# Mutating a minibinder against a DUF971 protein

The target is a DUF971 domain-containing protein from the Bacteroidota/Chlorobiota group.

Target sequence: MSMQPTKLDVFQSTQQLHIEWPDGKIHELPFFGLRKNCPCVVCRGGHEKMGQFELELFFVQPTGLMEELRMKSLKAVGRHAIRITWSDGHNDGMYRHEDLYEWGEYVGAKQG

Starting binder sequence: DNHYVPRVVMRREGDATIVDIEVFRRGRIVYTITIIIRRYIAIIFNPGNDRPPREIREFVQRIIEAVRRQ

Predicted structure:
């Protein structure tokens, strides 16, 4: 609840979302990882898998149609989440700020 | 001429200011940027092909700061 992004920077050509946080950190999250970790029940594979994510997918290079993935829109949802509409038509996911922060920390730690 | 020329259009939508920027170089649009500015968050859409150079990113930041102060 206390962590809310201050700036969301969308880079379509490099397929990255850059998130600035109040603590001064900047996280860089590839679209492929965000799309494959969409928090909706369909993308998770059922209600019992809600909240279970595969963060290693942030390091996978997209292939095929995912090479053309774009972010059509990005909207704040209350003070706790953002909704992303993807160019493949998917828009069911509400990405919690808490999860995005943890994902950014994971991705940043693995890159070194 | 090798300099960038911005064309800026602003409007209000509720508690947000929407800024649409077209950046020209040698008569061609080289960057299109949409900024959605609210009191606590700014969302920057770079739907063009590349990350804009530092000069353009600094211009965008100055717009965000100016909008938030006024």
């Amino acid at each position: 609840m206390s962590m809310q992004p201050t700036k969301l920077d969308v880079f379509q050509s490099t397929q990255q979302l850059h998130i600035e946080w109040p603590d001064g950190k900047i996280h860089e999250l590839p679209f492929f990882g965000l799309r494959k970790n969409c928090p909706c029940v369909v993308c998770r594979g059922g209600h019992e898998k809600m909240g279970q994510f595969e963060l290693e997918l942030f390091f996978v290079q997209p292939t095929g149609l995912m090479e053309e993935l774009r972010m059509k829109s990005l909207k704040a949802v209350g003070r706790h989440a953002i909704r992303i509409t993807w160019s493949d038509g998917h828009n069911d996911g509400m990405y919690r700020h808490e999860d995005l922060y943890e994902w950014g920390e994971y991705v940043g730690a693995k890159q070194g | 001429d090798n300099h960038y020329v911005p064309r800026v259009v602003m409007r209000r939508e509720g508690d947000a200011t929407i800024v649409d920027i077209e950046v020209f170089r040698r008569g061609r649009i080289v960057y299109t940027i949409t900024i959605i500015i609210r009191r606590y968050i700014a969302i920057i859409f770079n739907p063009g092909n590349d990350r804009p150079p530092r000069e353009i990113r600094e211009f965008v930041q100055r717009i965000i700061e100016a909008v938030r102060r006024q």

Every structure and every effect on binding here is computed by a structure prediction model, not measured.

## The binder's fourth strand and its approach

What does p.Ile44Tyr do in the binder's fourth strand? The starting design, our first baseline, has no reliable placement on the target, so its contacts are unknown. Predicted affinity decreases with the larger, aromatic side chain. The mutant cannot be placed either, leaving the cause open.

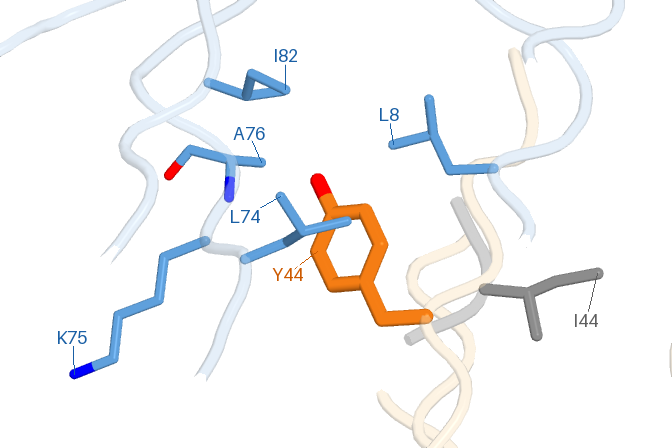
p.Ile44Tyr with target Leu8, Leu74 and Ile82, showing the old side chain in gray, the new one in orange and target residues in blue. The close-ups each come from a single predicted structure, whose polar contacts are dashed; the text follows the consensus of the predictions, so the two can differ.

How does the neighboring binder position take a polar amide, p.Ile43Gln? The mutation is predicted to weaken binding, and there are no dependable contacts to say why.

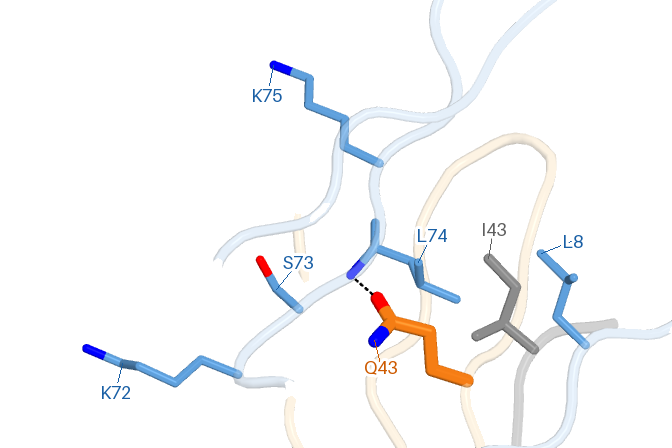
p.Ile43Gln with target Leu8, Ser73 and Leu74.

What about exchanging one ring for another with p.Tyr40His, in the binder loop before the strand? Predicted affinity is essentially unchanged and the placement remains uncertain, so the mutation is not kept.

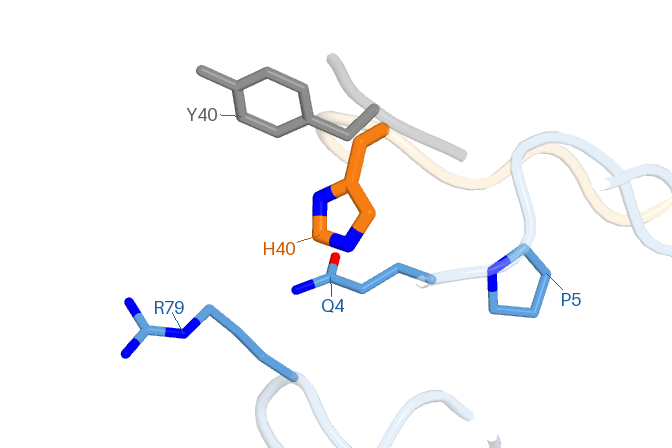
p.Tyr40His with target Gln4, Pro5 and Arg79.

Does a positive charge, p.Ile44Lys, suit the strand? This mutant is expected to be a weaker binder, again without a settled position on the target.

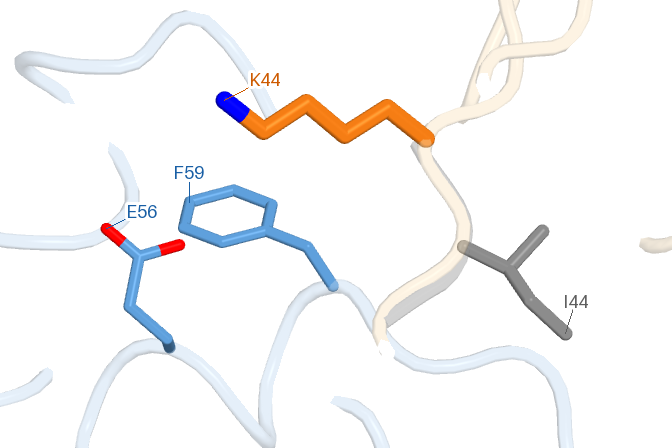
p.Ile44Lys with target Glu56 and Phe59.

What if the side chain stays β-branched but turns smaller and polar, as in p.Ile44Thr? Predicted affinity decreases. No contacts can be assigned, but branching alone seems insufficient.

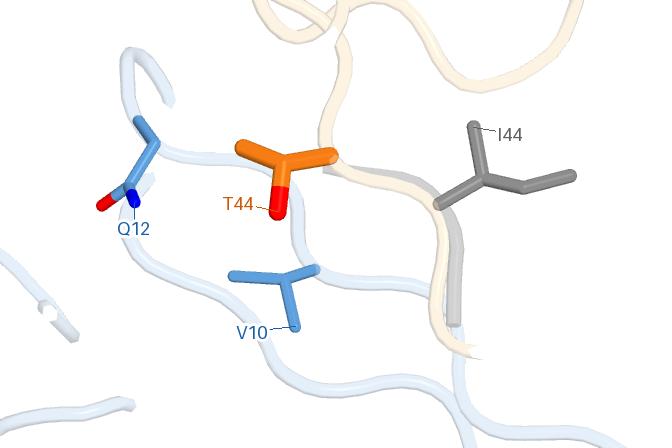
p.Ile44Thr with target Val10 and Gln12.

How do p.Ile44Thr and p.Phe45Tyr fare together with p.Arg68Lys in the binder's helix? The combination is predicted to weaken binding. It yields no trustworthy interface, and the loss cannot be pinned on one mutation.

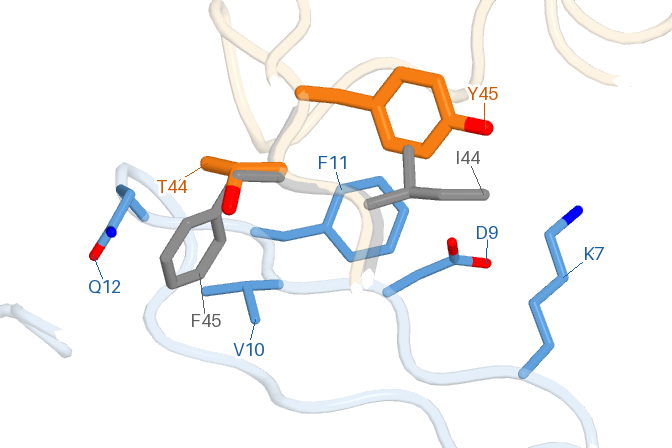
p.Ile44Thr and p.Phe45Tyr with target Lys7, Asp9, Val10 and Phe11.

What does p.Ile41Pro do at the start of the strand? The mutant is expected to be a weaker binder, and its placement is still unresolved. Proline restricts the backbone and lacks an amide hydrogen, which may disturb the strand.

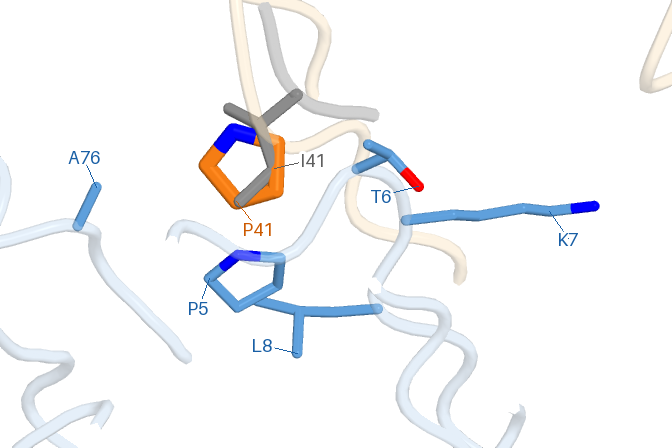
p.Ile41Pro with target Pro5, Thr6 and Leu8.

## The binder loop after the strand

What happens with p.Gly48Ser, at a loop glycine whose contacts are unknown? Predicted affinity increases, and this mutant becomes the baseline. The binder now has a credible placement, with Ser48 hydrogen-bonded to target Ser13, including a bond between their backbones. Serine may help by narrowing the loop's range of shapes.

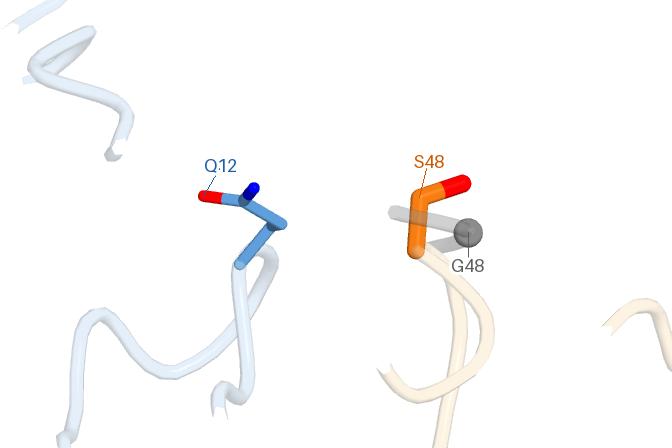
p.Gly48Ser with target Gln12.

Binder Asn49 only grazes target Ser13, so what follows from p.Asn49Pro? Predicted affinity decreases sharply, and the placement becomes uncertain again. So slight a contact hardly explains this; proline probably imposes an unsuitable backbone shape.

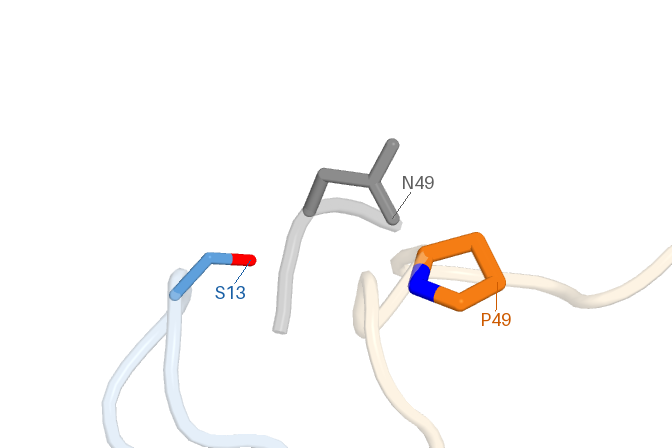
p.Asn49Pro with target Ser13.

## The paired strands

Binder Ile44 rests against target Lys7 and Asp9, while its backbone hydrogen-bonds to those of target Leu8 and Val10. What does p.Ile44Asn do? It is predicted to weaken binding greatly, leaving no reliable interface. Since tyrosine, lysine and threonine also lose here, the position seems to need a side chain that is both nonpolar and β-branched, a combination well suited to strand pairing.

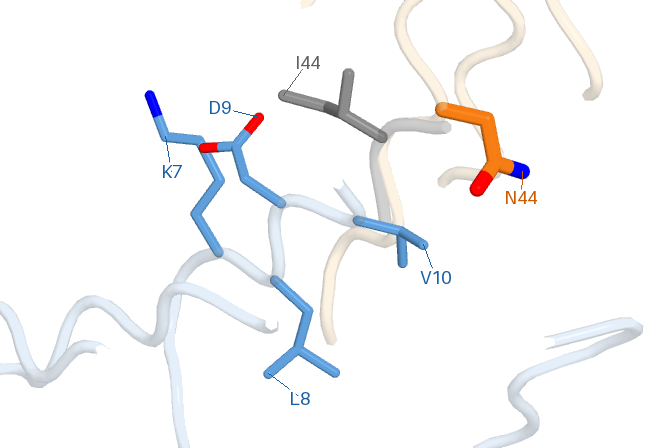
p.Ile44Asn with target Lys7, Leu8, Asp9 and Val10.

What about p.Phe45Arg, where the binder's ring lies against target Val10, Ser73 and Leu74? The mutant is expected to be a much weaker binder and has no dependable placement. A charge is probably costly to bury in this largely nonpolar patch.

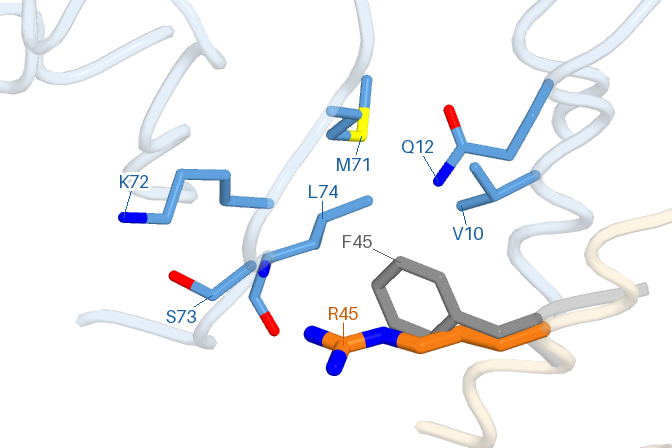
p.Phe45Arg with target Val10, Met71, Ser73 and Leu74.

How does the same patch respond to p.Phe45Tyr, which adds only a hydroxyl? Predicted affinity decreases steeply, and the model can no longer place the binder with certainty. Aromaticity is apparently not enough: the hydroxyl may lack room or a hydrogen-bond partner.

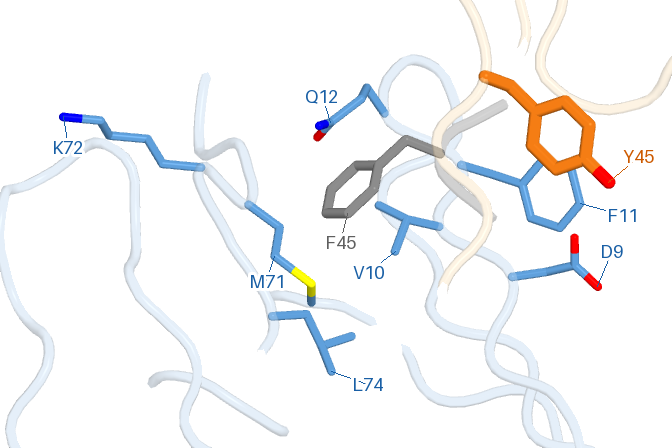
p.Phe45Tyr with target Val10, Met71 and Leu74.

Binder Ile43 sits against target Leu8 and Leu74, and Gln61 in the binder's helix brushes target Lys7. What if p.Ile43Phe and p.Gln61Glu accompany p.Phe45Arg? Together they are predicted to weaken binding, and no contacts can be trusted. The arginine, harmful alone, is a likely contributor, but the other two mutations are not tested separately.

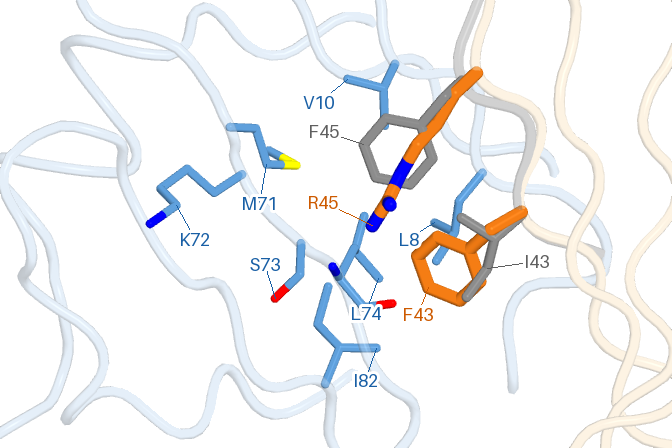
p.Ile43Phe and p.Phe45Arg with target Leu8, Val10 and Leu74.

Binder Asn46 hydrogen-bonds to target Asp9 and the Val10 backbone, and leans on target Phe11. What does p.Asn46His change? It is predicted to strengthen binding and joins Ser48 in the baseline. His46 keeps the bond to target Asp9, lies against Asp9, Val10 and Phe11, and pairs its backbone with Gln12 as well as Val10. Binder Asp50 also gains a hydrogen bond to target Ser13. The imidazole ring plausibly offers more packing surface while preserving polar bonding.

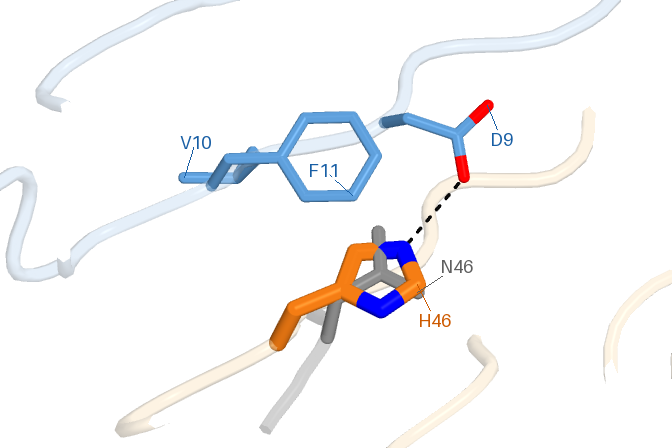
p.Asn46His with target Asp9, Val10 and Phe11.

What comes of p.Ile43Ala, which shortens the side chain touching target Leu8 and Leu74? Predicted affinity decreases. Alanine reaches only Leu74, and binder Ala42 loses its backbone bond to target Thr6, although binder Tyr40 now meets target Arg79. Isoleucine's bulk probably fills the space beside the two leucines and steadies the pairing.

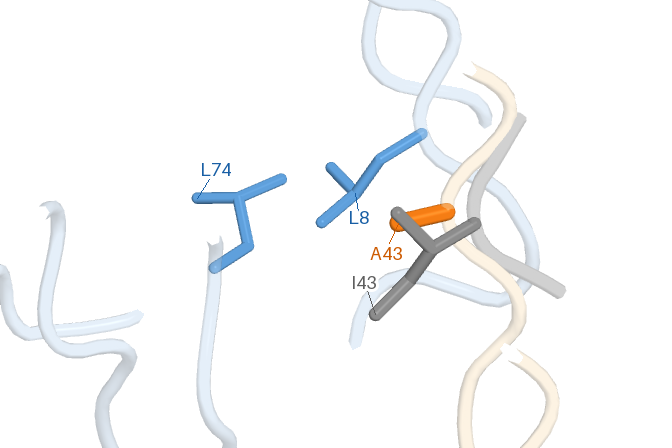
p.Ile43Ala with target Leu8 and Leu74.

## The loop beside target Phe11 and Ser13

Binder Asn49 now skims target Phe11 and Ser13. Does the hydrophobic p.Asn49Leu suit that spot? This mutant is expected to be a weaker binder. Leucine makes the same marginal contacts, so they do not explain the loss.

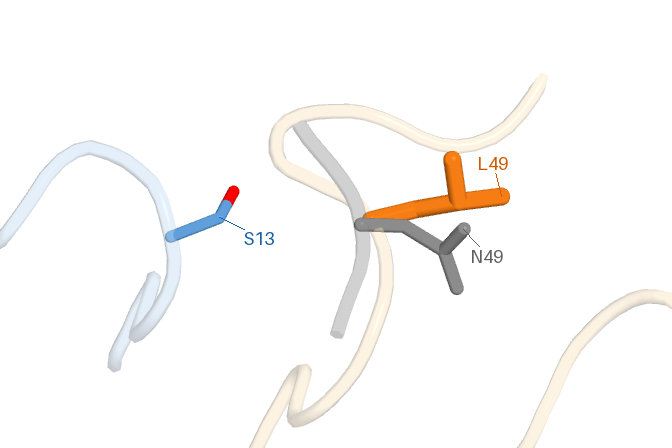
p.Asn49Leu with target Ser13.

In the baseline, binder Ser48 only lightly touches target Ser13, binder Asp50 hydrogen-bonds to that serine, and binder Arg51 rests on target Phe11. How do p.Ser48Gly, p.Asp50Asn and p.Arg51Pro act together? They are predicted to weaken binding. Gly48 makes a backbone hydrogen bond to target Ser13 and Pro51 still meets target Phe11, but Asn50 loses the serine bond and only grazes the ring. That loss or proline's rigidity could be responsible.

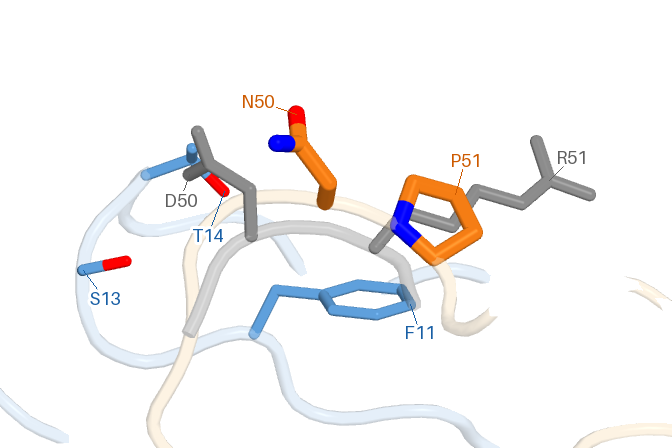
p.Asp50Asn and p.Arg51Pro with target Phe11, Ser13 and Thr14.

Binder Pro47, at the strand's end, makes glancing contact with target Gln12 and Ser13. What about combining p.Pro47Ala with p.Ser48Gly and p.Asp50Thr? Predicted affinity increases greatly, and all three enter the baseline. Ala47 has no steady target contact and Gly48 very little, but binder Thr50 and Arg51 both make backbone hydrogen bonds to target Ser13. Binder Pro52 and the helix's Arg57 now close against target Phe11, while binder His46 gives up its packing against target Val10. The loop seems to settle into a better fit, though no single mutation can take the credit.

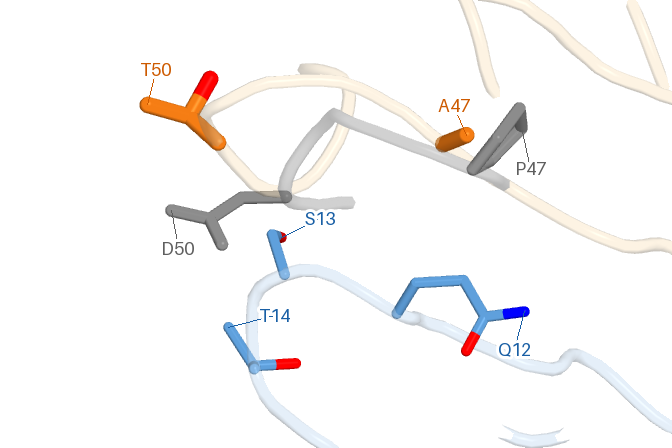
p.Pro47Ala and p.Asp50Thr with target Gln12, Ser13 and Thr14.

## The strand beside target Pro5

Binder Ile41 nestles against target Pro5 and Leu8. What does the smaller, polar p.Ile41Thr do? The mutant is expected to be a far weaker binder. Thr41 trades that packing for hydrogen bonds to target Gln4 and the Pro5 backbone. Farther away, binder Arg51 and Gln61 lose their bonds to target Ser13 and Lys7, respectively, and binder Arg57 leaves target Phe11. The new bonds apparently cannot replace a hydrophobic anchor.

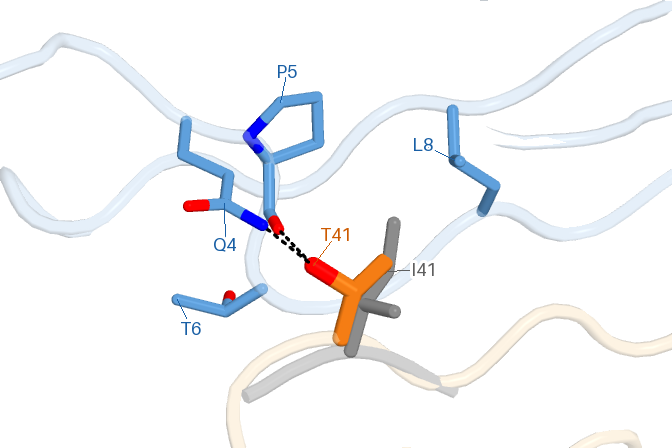
p.Ile41Thr with target Gln4, Pro5, Thr6 and Leu8.

## The whole interface

The best design carries p.Asn46His, p.Pro47Ala and p.Asp50Thr, with position 48 back to its original glycine. It is expected to be a much stronger binder than the starting design, and its interface is modelled with confidence.

Final binder sequence: DNHYVPRVVMRREGDATIVDIEVFRRGRIVYTITIIIRRYIAIIFHAGNTRPPREIREFVQRIIEAVRRQ

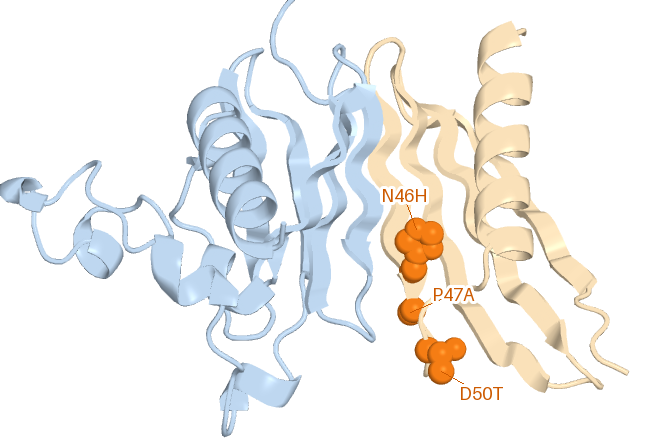
The final complex, with the target in pale blue, the binder in pale orange and side chains that differ from the start as orange spheres.

What does this target want from a binder? The predictions favor a strand that pairs, through the backbones of binder positions 42, 44 and 46, with target Thr6, Leu8, Val10 and Gln12. Nonpolar side chains support it: Ile41 against target Pro5 and Leu8, Ile43 against target Leu8 and Leu74, Ile44 along target Lys7 and Asp9, and Phe45 against target Val10, Met71, Ser73 and Leu74. At binder position 46 they prefer histidine, which both bonds to target Asp9 and lies against target Phe11.

Beyond the strand, they favor a loop that offers target Ser13 backbone hydrogen bonds from binder positions 50 and 51. Binder Arg51, Pro52 and Arg57 gather around target Phe11, and binder Gln61 bonds to target Lys7. The predictions disfavor polar or charged replacements at binder positions 41, 43, 44 and 45, even tyrosine for phenylalanine, along with alanine at 43, leucine at 49 and proline at 41 or 49.